The target is a transcriptional repressor from an unclassified Sphingopyxis: MPEHGEQIRPPGTGAGRKDTRRENAKRTPAELEEVVLAIVRASPRPLGAYRIARQSRVLGVPLAPNQVYRILDRLGGRVHRVETLNAYFEAGGQPGAITICRGCGRTRTLDAGYETEVDRLCRAAGFRPSRVIVEVVGVCPDCGGK

The starting binder is an antibody Fv: VH: QVQLQESGPGLVKPSETLSLTCTVSGFKVGNYESHWVRQAPGKGLEWLGVIDEDGITDYNTPFTSRLTISVDTSKNQFSLKLSSVTAADTAVYYCARLNRFYDIHWGQGTLVTVSS VL: EIVLTQSPDFQSVTPKEKVTITCRASQSISKRLHWYQQKPDQSPKLLIKHASTLESGIPSRFSGSGSGTDFTLTINSLEAEDAATYYCQQSFDEPFTFGQGTKLEIK

The site combines a basic patch (Arg45, Arg51, Arg54, Arg57) with Tyr50, a largely nonpolar area around Leu85, Ile100 and Val137, and a helix bearing Pro65 and Tyr69. Binder residues carry H: or L: for the heavy or light chain, numbered sequentially along each, while target residues have no prefix. All structures and binding effects here are computed, not measured.

Round 1 pairs H: glutamate 53 to tyrosine with H: phenylalanine 101 to tyrosine, and the predicted consequence for binding is a large loss. In the start, H:Glu53 forms a salt bridge with Arg51, and H:Phe101 nestles among Thr84, Leu85, Ile100, Arg102 and Val137. The variant cannot be placed reliably. Losing a charge pair or pushing a hydroxyl into greasy surroundings could each be responsible.

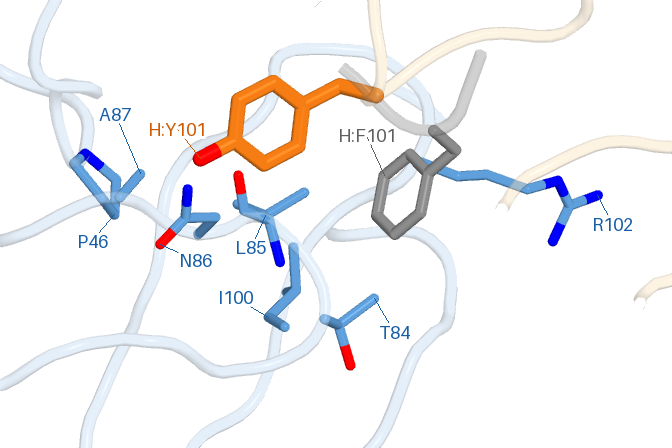
H: phenylalanine 101 to tyrosine, overlaid on the earlier pose, with the old side chain gray, the new one orange, and target residues including Leu85, Ile100 and Arg102 blue. Here and below, any dashes link polar atoms that lie close in one sampled model; the text follows the consensus of the predictions, so the two can differ.

Carrying H: valine 50 to isoleucine and H: phenylalanine 101 to asparagine, the round 2 binder is predicted to be badly impaired relative to the start. H:Val50 only grazes Arg54 beforehand, and no dependable complex emerges afterward. Trading a well-packed ring for a small polar amide seems the likelier cause, though neither mutation is tested alone.

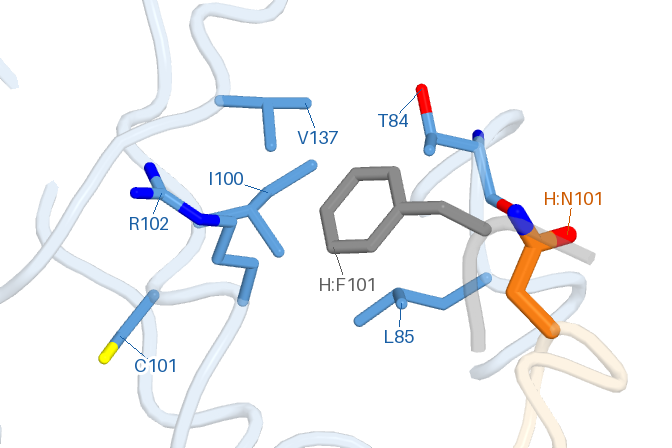
H: phenylalanine 101 to asparagine, with target Leu85, Ile100, Arg102 and Val137.

Round 3 tries L: aspartate 93 to leucine, and modelled binding drops steeply. L:Asp93 rests against Pro65, whereas the leucine variant finds no convincing position on the target. Leucine should be comfortable beside proline, so that contact doesn't explain the loss. The start remains the running best.

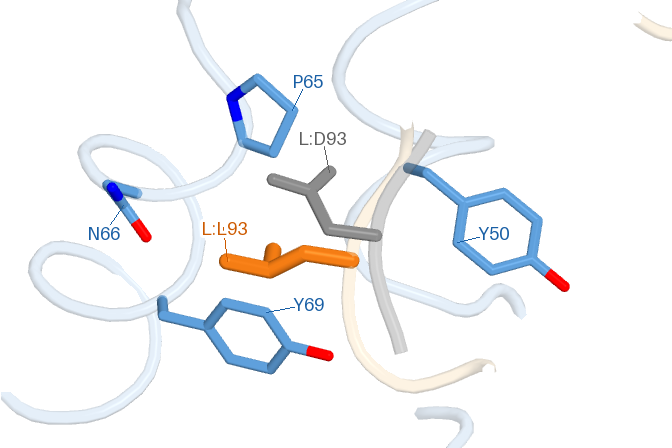
L: aspartate 93 to leucine, with target Pro65, Asn66 and Tyr69.

In round 4, with H: aspartate 58 to alanine and L: arginine 32 to glutamate, predicted binding surpasses that of the running best. H:Ala58 lies against Arg54, as the aspartate does. L:Arg32 hydrogen-bonds to the Leu85 backbone and leans on Asn86, while L:Glu32 merely brushes Asn86. The binder shifts, giving H:Asp54 a salt bridge to Arg51 and H:Ile56 contact with Gln55, at the cost of some packing by H:Glu33 and H:Asp52. Less positive charge may suit this arginine-rich site, but the credit cannot be divided. Both mutations are kept.

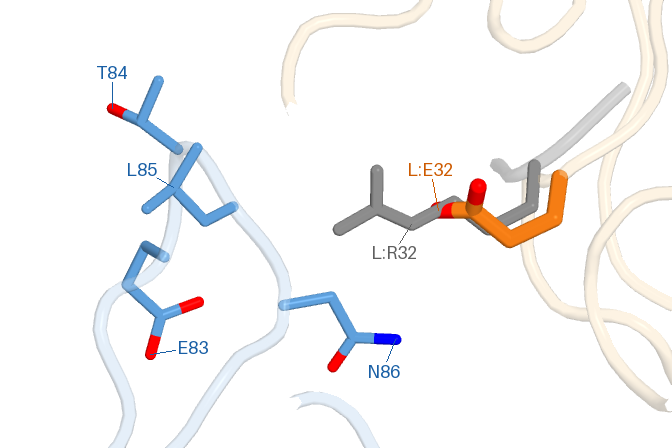
L: arginine 32 to glutamate, with target Leu85 and Asn86.

Adding H: arginine 100 to isoleucine in round 5 is expected to make binding tighter. H:Arg100, in the third heavy-chain loop, sits close to the like charges of Arg45 and Arg51. In the adjusted pose, isoleucine settles against Leu85 and Gly105. It probably both relieves repulsion and supplies a nonpolar partner for the leucine. This becomes the running best.

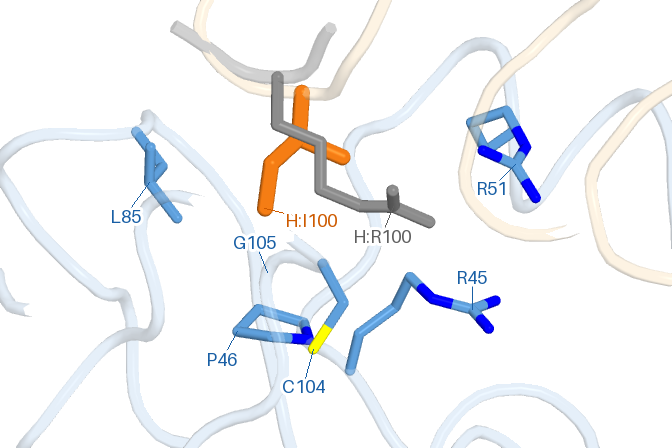
H: arginine 100 to isoleucine, with target Arg45, Arg51, Leu85 and Gly105.

Round 6 evaluates H: asparagine 99 to tryptophan with L: aspartate 93 to isoleucine, which together hurt computed binding. H:Asn99 skims Arg102, whereas the tryptophan lies against Arg45, and L:Ile93 retains the Pro65 contact. As the pose moves, L:Glu32 gains a hydrogen bond to Asn86, but H:Ile100 leaves Leu85 and H:Glu33 loses its packing against Tyr50. Either mutation could be at fault, although a greasy replacement for L:Asp93 also fares poorly in round 3. Neither is kept.

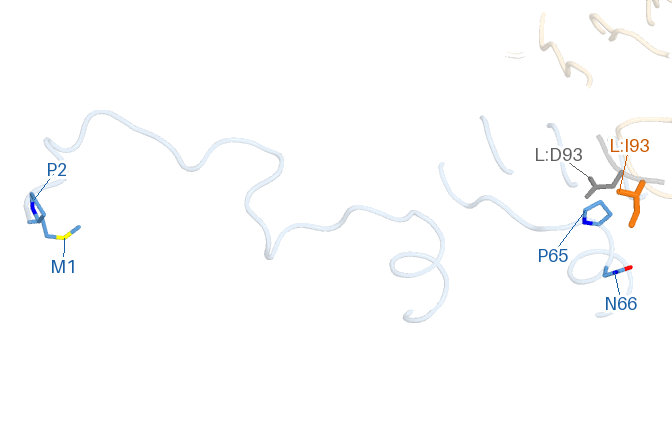
L: aspartate 93 to isoleucine, with target Pro65 and Asn66.

Round 7 brings L: phenylalanine 96 to tryptophan, and the predicted result is a loss. L:Phe96 sits against Tyr50, but tryptophan holds no lasting target contact. The larger ring probably fits poorly: the binder moves and L:Phe92 comes off Pro65. New contacts between H:Asn31 and Arg45 apparently don't compensate, and phenylalanine stays.

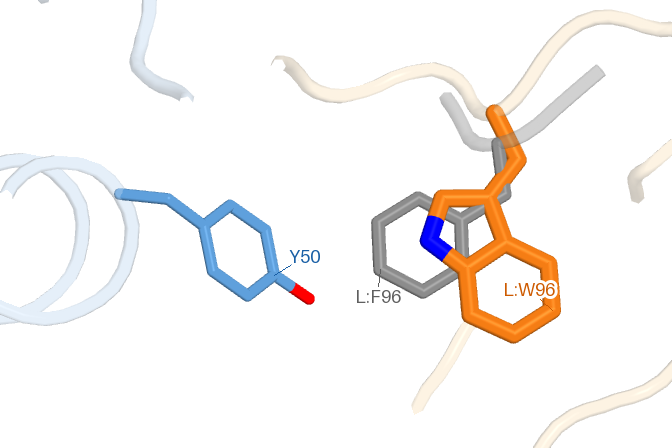
L: phenylalanine 96 to tryptophan, with target Tyr50.

With H: isoleucine 56 to phenylalanine, the round 8 binder is impaired in predicted binding relative to the running best. The ring keeps isoleucine's contacts with Arg54, Gln55 and Val58 and adds Pro10. However, H:Asp52 loses its salt bridge to Arg51, and L:Lys49 approaches the like-charged Arg102. The extra packing may cost more in electrostatics than it returns, and the mutation is dropped.

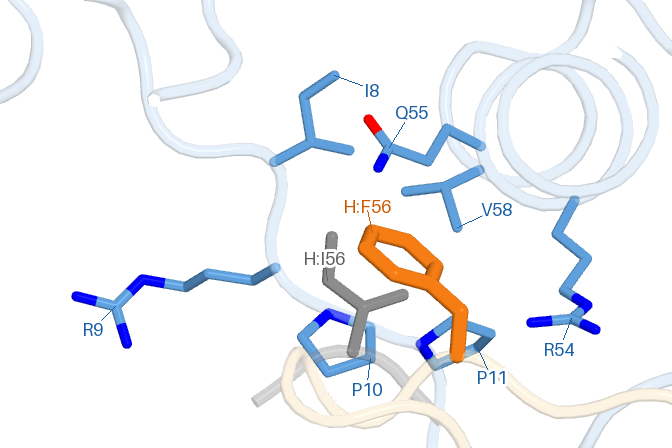
H: isoleucine 56 to phenylalanine, with target Pro10, Arg54, Gln55 and Val58.

Round 9 tries L: glutamate 94 to valine, and modelled binding falls sharply. L:Glu94 forms salt bridges with Arg54 and Arg57. Valine touches Tyr50 but cannot pair with either arginine, which suggests that charge is what counts here. The glutamate stays.

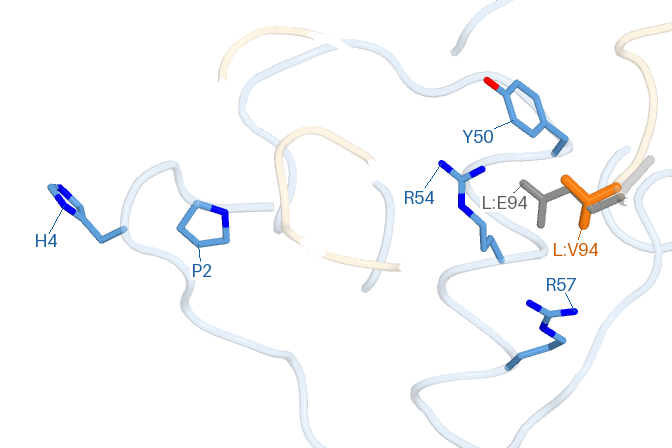
L: glutamate 94 to valine, with target Tyr50, Arg54 and Arg57.

In round 10, predicted binding by the H: threonine 57 to valine variant resembles that of the running best. H:Thr57 has no persistent target contact at this stage, and the similarly sized valine only grazes Arg54. The hydroxyl seems to matter little, and the running best is unchanged.

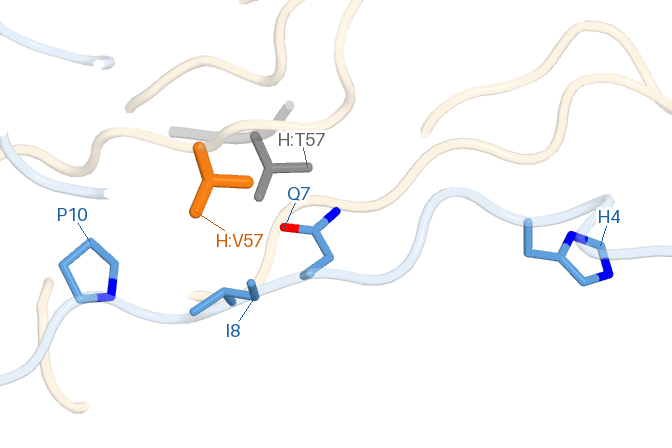
H: threonine 57 to valine, with target His4, Gln7, Ile8 and Pro10.

Introducing H: glutamate 33 to tryptophan in round 11 is expected to make binding far weaker. H:Glu33 touches and hydrogen-bonds to Tyr50 while forming salt bridges with Arg51 and Arg54. The variant yields no trustworthy pose, plausibly because a bulky neutral ring cannot reproduce that polar network. It is set aside.

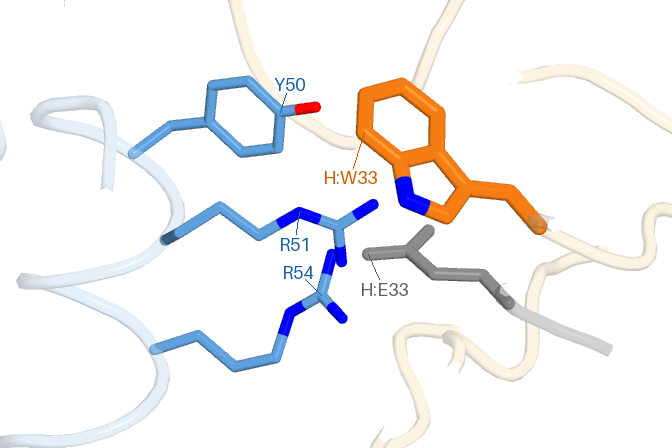
H: glutamate 33 to tryptophan, with target Tyr50, Arg51 and Arg54.

Round 12 evaluates H: aspartate 54 to serine, which helps predicted binding. H:Asp54 pairs with Arg45 and Arg51 and hydrogen-bonds to Gln55, yet serine makes no stable contact. The shifted pose also costs H:Asp52 its bridge to Arg51. The contacts don't explain this gain, though easing charge crowding beside H:Asp52 and H:Glu53 is one possibility. Serine is carried forward.

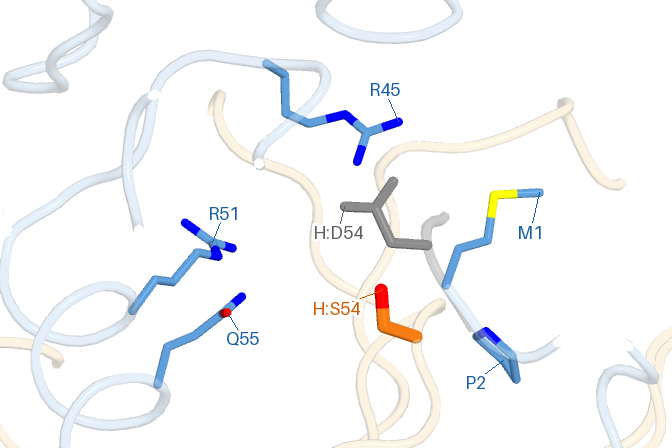
H: aspartate 54 to serine, with target Arg45, Arg51 and Gln55.

Round 13 takes L: phenylalanine 96 to tyrosine, and the computed consequence is a large loss. Phenylalanine rests on Tyr50, but with one added hydroxyl the binder has no reliable placement. Together with round 7, this suggests a snug space that accepts neither extra bulk nor extra polarity. Phenylalanine is retained.

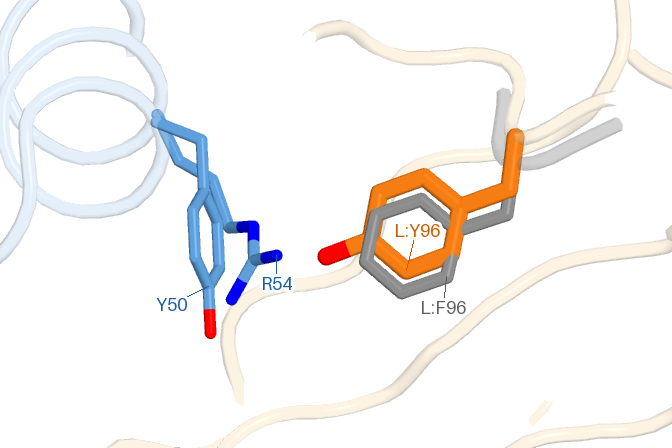
L: phenylalanine 96 to tyrosine, with target Tyr50 and Arg54.

Carrying L: serine 30 to arginine, the round 14 binder improves on the running best in predicted binding. The short serine has no consistent partner, while arginine reaches Tyr69. Elsewhere, H:Phe101 gains contact with Cys101. Arginine's long chain and flat charged tip suit aromatic rings, which may explain why a positive residue is welcome at this spot. The mutation is kept.

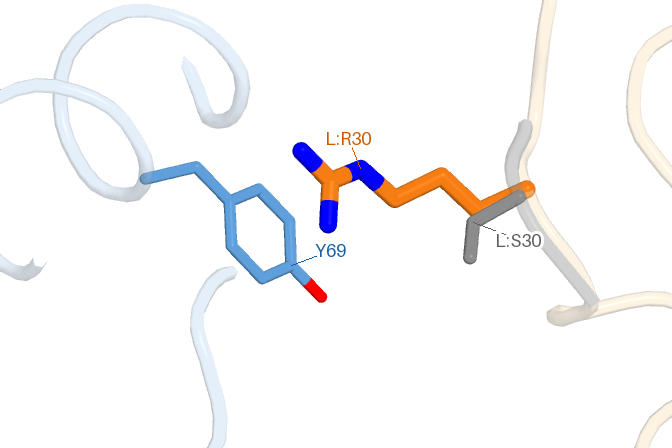
L: serine 30 to arginine, with target Tyr69.

Round 15 tries H: alanine 58 to leucine, and modelled binding holds about steady. Alanine lightly brushes Arg54 and Arg57, and leucine finds no lasting contact. L:Glu94 loses its bridge to Arg57 but meets Tyr50, and H:Ile100 picks up Gly105, so the changes may cancel. Alanine stays.

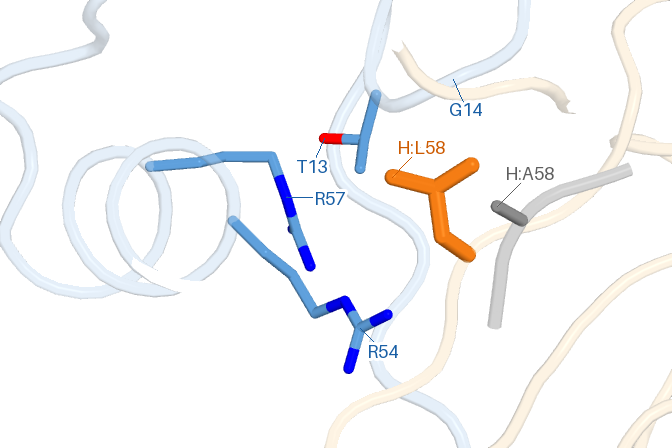
H: alanine 58 to leucine, with target Arg54 and Arg57.

The overall best is the round 14 design, which carries H:Ser54, H:Ala58, H:Ile100, L:Arg30 and L:Glu32 and is predicted to bind far better than the start: VH: QVQLQESGPGLVKPSETLSLTCTVSGFKVGNYESHWVRQAPGKGLEWLGVIDESGITAYNTPFTSRLTISVDTSKNQFSLKLSSVTAADTAVYYCARLNIFYDIHWGQGTLVTVSS VL: EIVLTQSPDFQSVTPKEKVTITCRASQSIRKELHWYQQKPDQSPKLLIKHASTLESGIPSRFSGSGSGTDFTLTINSLEAEDAATYYCQQSFDEPFTFGQGTKLEIK

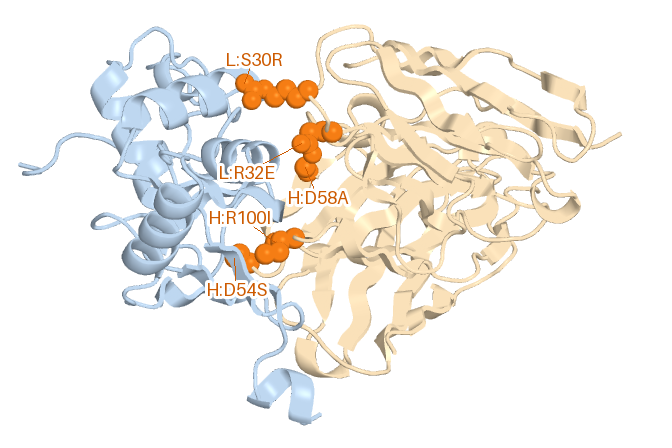
The whole final complex, with the target pale blue, the binder pale orange, and side chains that differ from the start as orange spheres.

Against this target, the predictions favor well-placed acids facing the basic patch. H:Glu33 engages Tyr50, Arg51 and Arg54, and L:Glu94 bridges Arg54 and Arg57, with support from H:Asp52 and H:Glu53. More acid is not always better, since neutral serine is preferred at H:54. Aspartate is worth retaining at L:93, although the reason is unclear.

They also favor packing matched to each surface: H:Phe101 and H:Ile100 around Leu85, H:Ile56 against Arg54 and Val58, L:Phe96 on Tyr50, and L:Arg30 with L:Phe92 on Tyr69. H:57 and H:58 tolerate the changes tried. The predictions argue against positive charge at H:100 beside the target's arginines, larger or more polar rings at L:96, an aromatic at H:56, and hydrophobic replacements for the acids at H:33, L:93 and L:94. Polar substitutes for H:Phe101 look risky too, though they appear only alongside other mutations.